# Designing a minibinder for a helical transposase surface

This site poses a mixed chemical problem: its helices display leucine, isoleucine and phenylalanine among many glutamates and a few basic residues, so a binder must accommodate oily and charged groups side by side. The target is a transposase IS116/IS110/IS902 C-terminal domain-containing protein, possibly just one domain of it, and the binder has 64 residues in three helices. All structures and binding outcomes here are computed, not measured.

Target sequence: MLLEYQKHLSKFEEEINALAKEIEEYKMIQSIPGIGEKIAATIISEIGEIDRFNHPKKLVAFAGIDPSIFESGKFKGSVNRITKRGSGRLRHALYMAVRCAIRDCRKKKTTDEIIPRNKRLREFYDKKREEGKPFKVAVIACANKLLQWIYALLQNNSTFQDLT

Starting binder: MSEKLKKYAKLMVIQDLLELVEDYKKTGDIEEFYKKLEEKKEYYKKEGEEEALKTIERFEKRVQ

Co-folded model of the target and the binder:
């Protein structure tokens, strides 16, 4: 039962990733350090065509990750609930990507150096924490930044290295 | 045009498959997964989504 469940799940995810890799935009999104195969597949499928957004703020609004709401401590139930429901899968994927991207990890075995997977995003996270922002607010701000990078990559048909 | 249509079909199928997998994660019900997959194939047929139908059938063959 459990082994069969894991075999089925693994195969489903493997074949979904294979489909996603056939889409050129998948490589652009995955080029951002912190975004893995499953997260990239989720992001591209939820965004669809980038042309539907004429400004990065529209994509941020679609995902429901406006940091100003969380910084004020106010919560408008119906508006925030609708936003979260319509883009919940995308929002969760971005949250996971940020957590992966800013976490320290061992990059070089020969030096035992521990560095964040995504230095640029980690620097932004650290700045927010130095400003006194709580962990979740800082992570949401990073998700906003990450979406702006995704928008730029997709609009310019480029990879993350090209942005820097 | 044909390449753009194929891309849209893949995006739609991926989105639908991710939903089915989320349901499978919650239930572990393999029979329900394939029932929903068949329902999605019938939906694509009804709507004339030929490229999506080809794509989801390719997925089905590979996972079985």
């Amino acid at each position: 039962m459990l082994l069969e469940y894991q075999k089925h799940l693994s195969k489903f995810e493997e074949e979904i990733n294979a489909l996603a890799k056939e889409i050129e935009e998948y490589k652009m999104i995955q080029s951002i350090p912190g975004i893995g195969e499953k997260i990239a597949a989720t992001i591209i499928s939820e965004i669809g065509e980038i042309d539907r957004f004429n400004h990065p703020k529209k994509l941020v609004a679609f995902a429901g990750i406006d940091p100003s709401i969380f910084e004020s401590g106010k919560f408008k139930g119906s508006v925030n609930r609708i936003t979260k429901r319509g883009s919940g899968r995308l929002r969760h994927a971005l949250y996971m990507a940020v957590r992966c991207a800013i976490r320290d990890c061992r990059k070089k075995k020969t030096t035992d150096e521990i560095i964040p997977r995504n230095k640029r995003l980690r620097e932004f996270y650290d700045k927010k924490r130095e400003e006194g922002k709580p962990f979740k607010v800082a992570v949401i701000a990073c998700a906003n930044k990450l979406l702006q990078w995704i928008y730029a990559l997709l609009q310019n048909n480029s990879t993350f290295q090209d942005l820097t | 045009m044909s390449e753009k249509l194929k891309k849209y079909a893949k995006l739609m199928v991926i989105q639908d498959l991710l939903e089915l997998v989320e349901d499978y994660k919650k239930t572990g019900d393999i029979e329900e997964f394939y029932k929903k997959l068949e329902e999605k194939k019938e939906y694509y047929k009804k709507e004339g989504e030929e490229e999506a139908l080809k794509t989801i059938e390719r997925f089905e063959k590979r996972v079985q």

Substitutions are always in the binder. Each variant is compared with the parent sequence, meaning the best design so far.

## 1. Ile14Glu+Tyr24Val+Ile30Pro

Problem: How does Ile14Glu+Tyr24Val+Ile30Pro, in helices 1 and 2, fare?

Solution: It is predicted to bind far worse. The binder sits differently: position 14 leaves target Leu19, Ala20 and Ser45 and brings its new charge near target Glu15, while positions 24 and 30 abandon target His8 and Phe12. Repulsion, the missing ring and a helix-straining proline may all contribute.

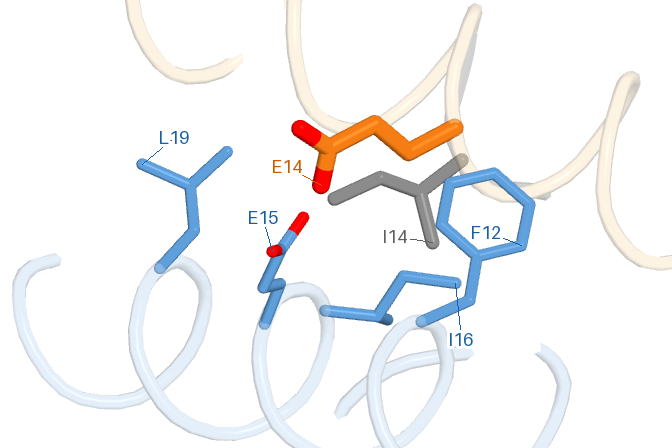
Ile14Glu near target Phe12, Glu15, Ile16 and Leu19 (blue), with the old binder overlaid on the new pose, the old side chain gray and the new orange. Only one of the repeated predictions is pictured each time, with dashes for its possible hydrogen bonds; the description keeps to bonds found in a majority of the models.

## 2. Leu11Asp+Phe33Glu+Tyr34Ile

Problem: What follows from Leu11Asp+Phe33Glu+Tyr34Ile, in helices 1 and 2?

Solution: Predicted binding is worse. Leu11 lies against target Ile23, Ile44 and Gly48, whereas Asp11 sits near target Glu49, which probably repels it. Glu33 hydrogen-bonds to target His8 but puts a charge against target Phe12. Ile34 makes no lasting contact.

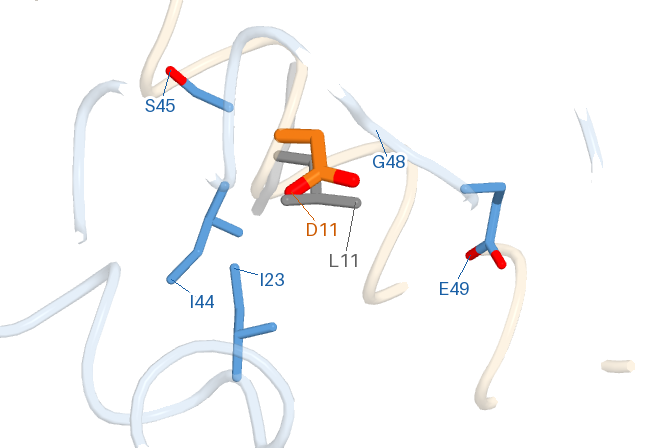
Leu11Asp beside target Ile23, Ile44, Gly48 and Glu49.

## 3. Glu19Pro+Arg58Leu

Problem: What does Glu19Pro+Arg58Leu do in helices 1 and 3?

Solution: The variant is predicted to bind about as well as the parent sequence. Binder Glu19's salt bridge to target Arg89 disappears, as does Arg58's to target Glu22, suggesting that neither is essential.

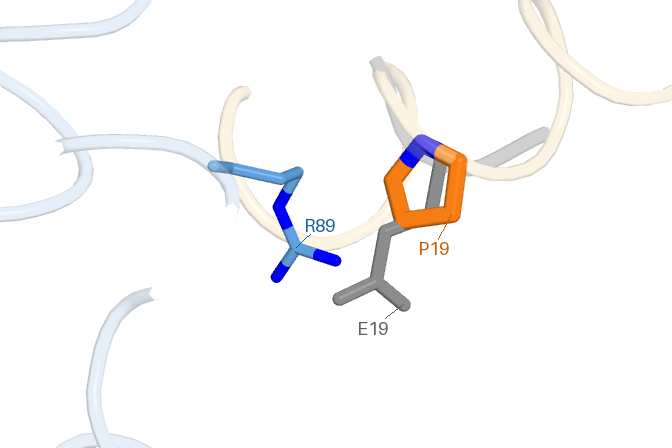
Glu19Pro near target Arg89, with the poses overlaid.

## 4. Lys10Glu+Tyr24Phe+Phe33Tyr

Problem: How does Lys10Glu+Tyr24Phe+Phe33Tyr, in helices 1 and 2, compare?

Solution: It is predicted to bind worse. Both exchanged rings keep their partners, including target Phe12. Position 10, however, trades a salt bridge with target Glu22 for like-charge proximity, making the charge reversal the likeliest cause.

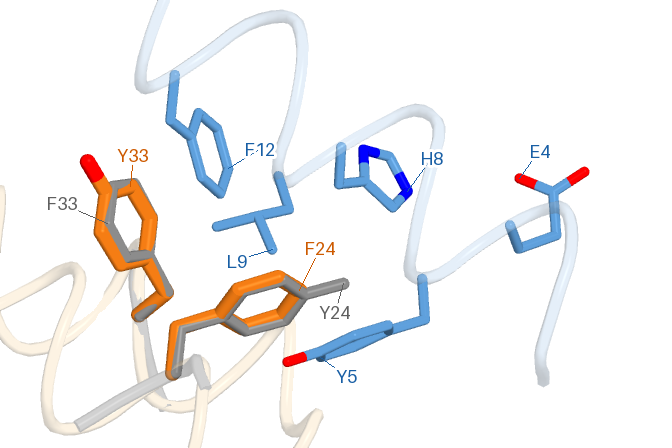
Tyr24Phe+Phe33Tyr with target Tyr5, His8, Leu9 and Phe12.

## 5. Tyr8Leu+Leu18Tyr

Problem: What happens with Tyr8Leu+Leu18Tyr in helix 1?

Solution: Predicted binding is essentially unchanged. Leu8 still meets target Glu49, and Tyr18 keeps target Ile16 and Thr42 while adding Ser45. Position 18 apparently has room for a ring.

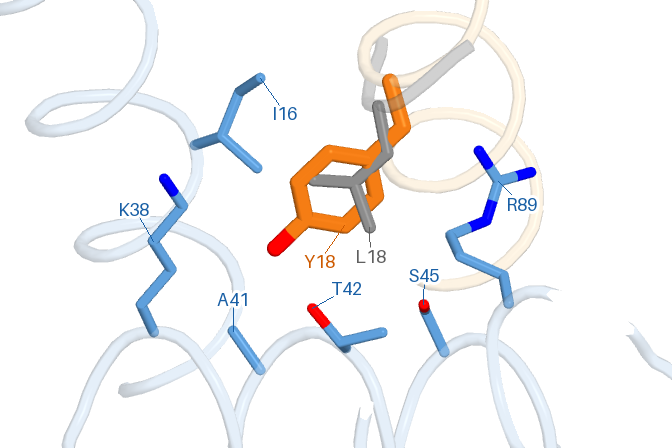
Leu18Tyr among target Ile16, Thr42 and Ser45.

## 6. Ile14Met+Leu18Ala

Problem: What is the effect of Ile14Met+Leu18Ala, also in helix 1?

Solution: This variant is predicted to bind worse. The binder shifts, with Met14 leaving target Leu19, Ala20 and Ser45, and Ala18 leaving target Ile16 and Thr42. Both now touch target Phe12. The original branched side chains may help seat the helix.

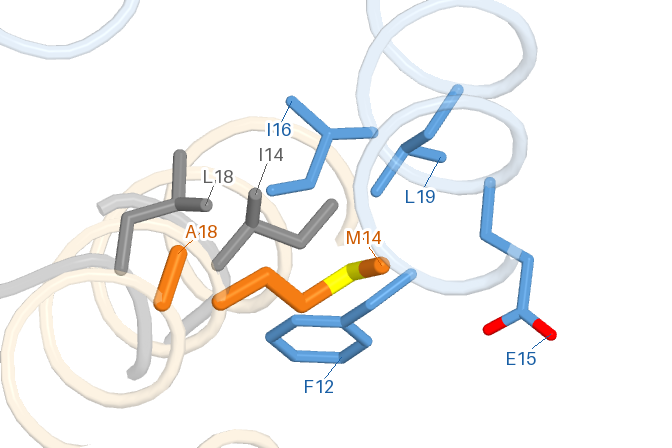
Ile14Met+Leu18Ala near target Phe12, Glu15 and Ile16, with the poses overlaid.

## 7. Gln15Thr+Ile30His+Arg58Tyr

Problem: Where does Gln15Thr+Ile30His+Arg58Tyr, one substitution per helix, lead?

Solution: The design is predicted to bind worse. Thr15 and His30 gain hydrogen bonds to target Ser45 and His8, respectively, but the bridge from position 58 to target Glu22 goes, and positions 21 and 30 release target Phe12. Other variants tolerate these losses, so the cause is unclear.

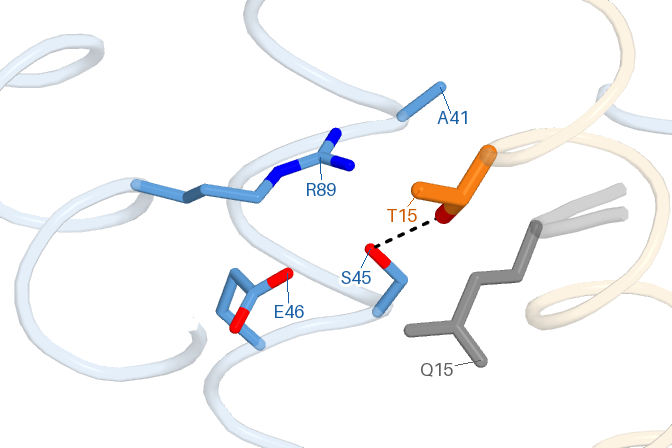
Gln15Thr beside target Ser45, Glu46 and Arg89.

## 8. Leu18Phe+Glu39Lys

Problem: How does Leu18Phe+Glu39Lys, in helices 1 and 2, fare?

Solution: It is predicted to bind about equally well. Phe18 retains target Ile16 and Thr42 and also reaches Ala41, Ser45 and Arg89, while binder Lys39 has no stable target partner. Broader contact need not improve a design.

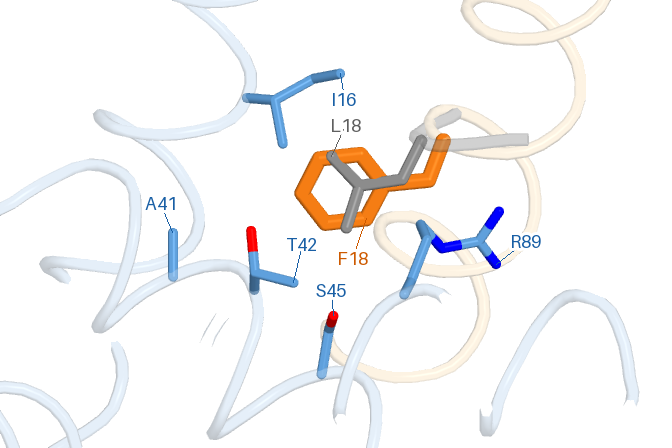
Leu18Phe among target Ile16, Ala41, Thr42, Ser45 and Arg89.

## 9. Ile30Thr+Val63Ala

Problem: What follows when Ile30Thr+Val63Ala shrinks side chains in helices 2 and 3?

Solution: Predicted binding holds steady. Thr30 keeps target His8 but loses Phe12, and binder Ala63 keeps target Phe12 but loses Lys11 and Glu15. Binder Tyr34 now leans on target Phe12, perhaps compensating.

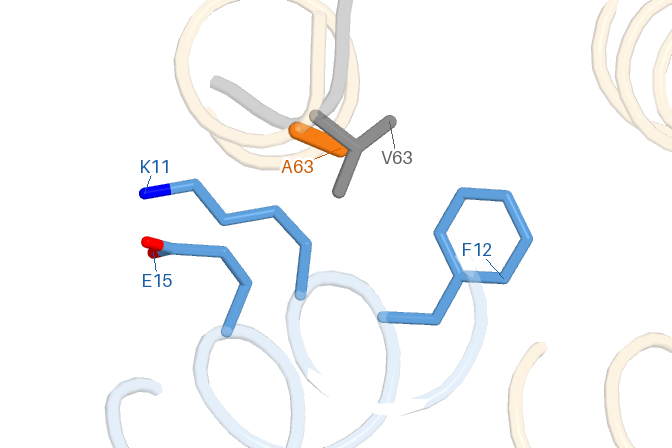
Val63Ala near target Lys11, Phe12 and Glu15.

## 10. Lys4Arg+Tyr8Gln+Leu18Phe

Problem: What does Lys4Arg+Tyr8Gln+Leu18Phe do in helix 1?

Solution: It is predicted to bind better and becomes the parent sequence. Position 4, previously unengaged, forms a salt bridge with target Asp51, Gln8 only grazes target Glu49, and Phe18 again spreads from target Ile16 to Arg89. Since Phe18 brings no gain in variant 8, the new bridge or the combination may be responsible.

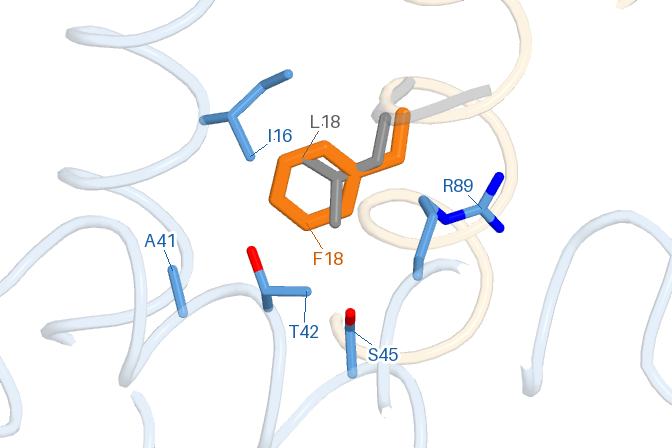
Leu18Phe with target Ile16, Ala41, Thr42, Ser45 and Arg89.

## 11. Glu22Ala+Ile30Glu+Val63Met

Problem: How does Glu22Ala+Ile30Glu+Val63Met, spanning all three helices, compare?

Solution: Worse binding is predicted. Binder position 22 loses its salt bridge to target Arg89, Glu30 hydrogen-bonds to target His8, and both Glu30 and Phe59 part from target Phe12. Met63 keeps valine's partners. The missing bridge and thinner nonpolar cover are plausible costs.

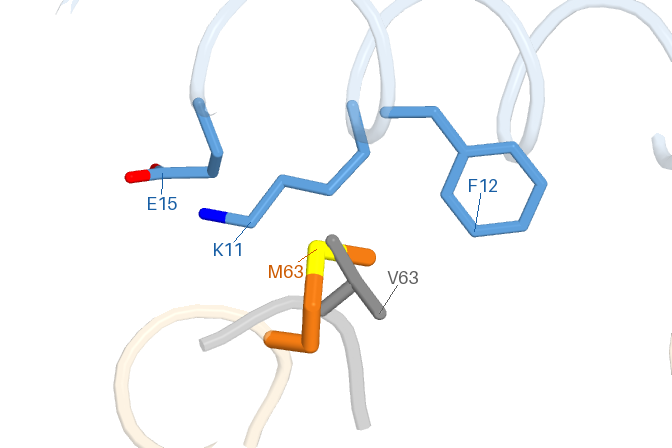
Val63Met beside target Lys11, Phe12 and Glu15.

## 12. Lys10Phe+Arg62Trp

Problem: What happens when Lys10Phe+Arg62Trp puts rings in helices 1 and 3?

Solution: The variant is predicted to bind worse. Both rings touch the target, but Phe10 cannot form a salt bridge with target Glu22, nor Trp62 with target Glu15. Removing both positive charges probably suits this acidic stretch poorly.

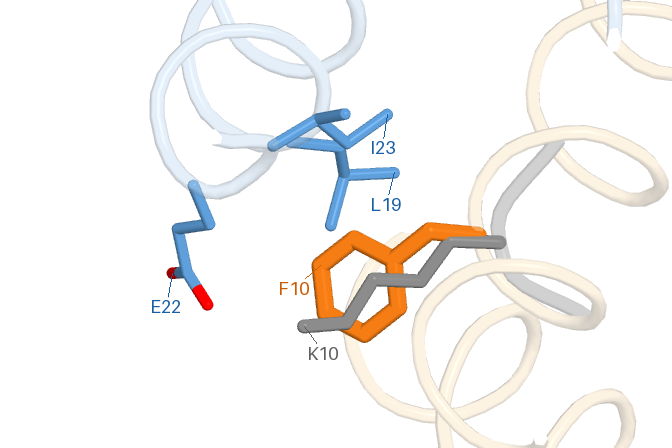
Lys10Phe against target Leu19, Glu22 and Ile23.

## 13. Glu19Ala+Phe59Ile+Arg62Ala

Problem: What is the effect of Glu19Ala+Phe59Ile+Arg62Ala in helices 1 and 3?

Solution: It is predicted to bind much like the parent sequence. Ala19 loosens contact with target Arg85, and Ile59 keeps target Phe12 and Glu15 while swapping Ile16 for Leu19. Position 62 again loses its bridge to target Glu15, suggesting that variant 12 suffers more from losing Lys10 or from tryptophan's bulk.

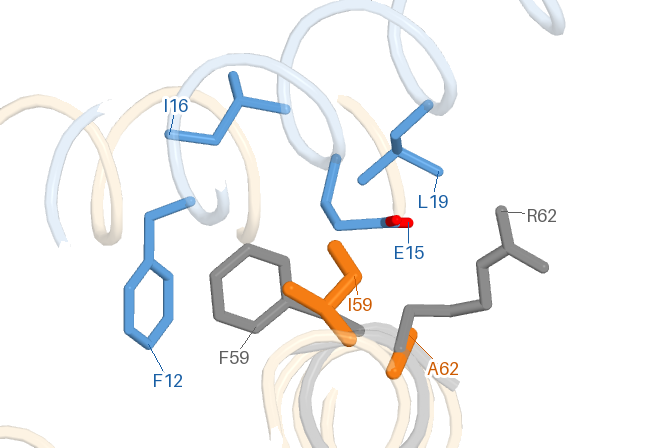
Phe59Ile+Arg62Ala with target Phe12, Glu15, Ile16 and Leu19.

## 14. Ile14Glu+Ile30Phe

Problem: Where does Ile14Glu+Ile30Phe, in helices 1 and 2, lead?

Solution: This design is predicted to bind worse. Glu14 stays against target Leu19, Ala20 and Ser45 and adds Ile16, so its carboxylate probably pays for shedding water in a largely nonpolar spot. Binder Phe30 loses target Phe12, a loss that variant 9 tolerates.

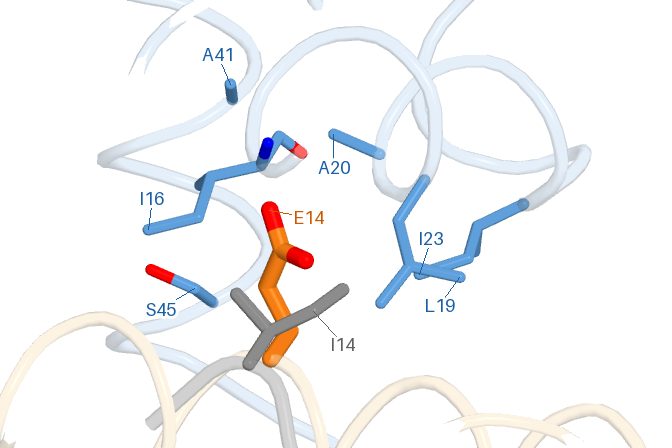
Ile14Glu among target Ile16, Leu19, Ala20 and Ser45.

## 15. Leu17Glu+Val63Tyr

Problem: How does Leu17Glu+Val63Tyr, in helices 1 and 3, fare?

Solution: It is predicted to bind far worse. The binder docks differently, with position 17 moving from target Ile16 to Phe12, and position 63 from target Lys11, Phe12 and Glu15 to Leu2 and Tyr5. Charge at a nonpolar contact, the larger ring, or both may displace it.

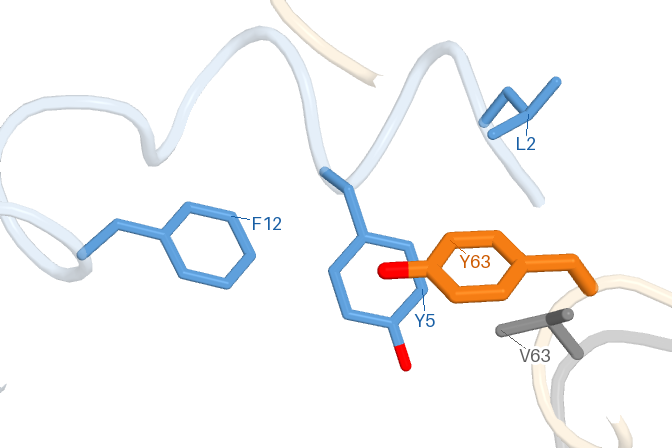
Val63Tyr with target Leu2, Tyr5 and Phe12, with the poses overlaid.

## 16. Leu11Gly+Gln15Tyr

Problem: What follows from Leu11Gly+Gln15Tyr in helix 1?

Solution: The variant is predicted to bind better, and both substitutions enter the parent sequence. Gly11 gives up most of leucine's packing around target Ile23 and Ile44. Position 15 exchanges a hydrogen bond to the backbone of target Ser45 for packing against target Lys38, and Arg4 settles against target Gly48 and Glu49. Less bulk at position 11 may let the helix reseat, though neither substitution is tested alone.

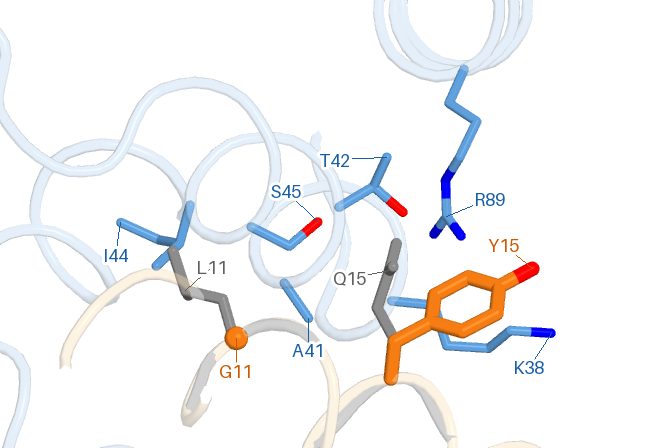
Leu11Gly+Gln15Tyr near target Lys38, Ile44 and Ser45, with the poses overlaid.

## 17. Phe18Asn+Arg58Lys

Problem: What does Phe18Asn+Arg58Lys do in helices 1 and 3?

Solution: Predicted binding is far worse. Lys58 preserves the bridge to target Glu22, which points to position 18. There, a hydrogen bond to target Ser45 seems a poor replacement for a ring lying against target Ile16, Glu37 and Lys38.

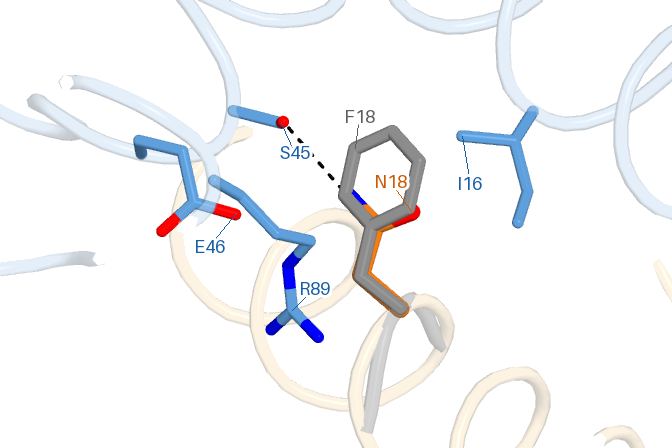
Phe18Asn near target Ile16 and Ser45, with the poses overlaid.

## 18. Lys25Leu+Ile30Lys

Problem: How does Lys25Leu+Ile30Lys, in helices 1 and 2, compare?

Solution: It is predicted to bind about the same and is not carried forward. Leu25 keeps the backbone hydrogen bond to target Tyr5 and contact with target Leu9, losing an apparently dispensable bridge to target Glu13. Lys30 retains target His8 but not Phe12.

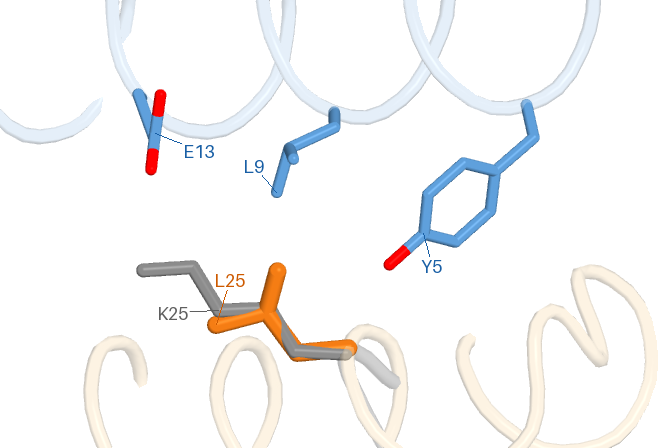
Lys25Leu beside target Tyr5, Leu9 and Glu13.

## What this target wants

The best design is variant 16, carrying Lys4Arg+Tyr8Gln+Leu11Gly+Gln15Tyr+Leu18Phe. It is predicted to bind far better than the start, with a confidently modelled interface.

Final binder: MSERLKKQAKGMVIYDLFELVEDYKKTGDIEEFYKKLEEKKEYYKKEGEEEALKTIERFEKRVQ

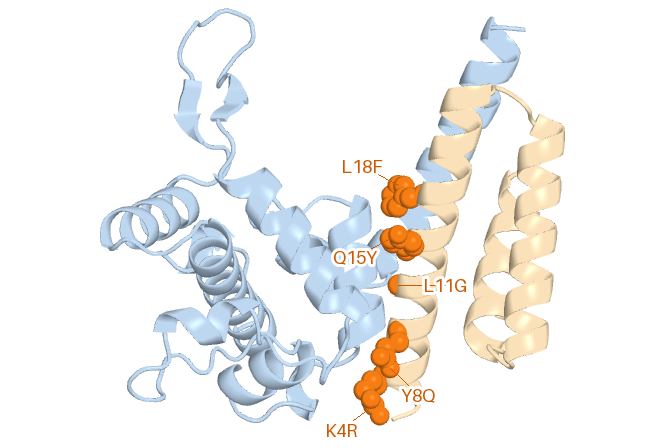
The final complex, with the target pale blue, the binder pale orange and side chains that differ from the start as orange spheres.

The predictions favor a nonpolar stripe along binder helix 1: branched Ile14 and Leu17 against target Ile16, Leu19 and Ala20, leucine or an aromatic at position 18, and Val21 and a ring at position 24 beside target Phe12. Binder Phe33 and a hydrophobic residue at position 59 also cover that phenylalanine. Gly11 and Tyr15 are favored as a pair.

Around this stripe, the predictions favor complementary charges. Binder Lys10 pairs with target Glu22, and binder Lys7, never varied, with target Glu25 and Glu49. Binder Arg4 also lies against target Glu49, while binder Glu19 and Glu22 end up paired with target Lys38. Binder positions 19, 25, 30, 58, 62 and 63 each tolerate some substitutions.

The predictions disfavor acids at binder positions 10, 11, 14 and 17, and alanine or asparagine at position 18. Because every variant combines substitutions, these preferences remain inferences.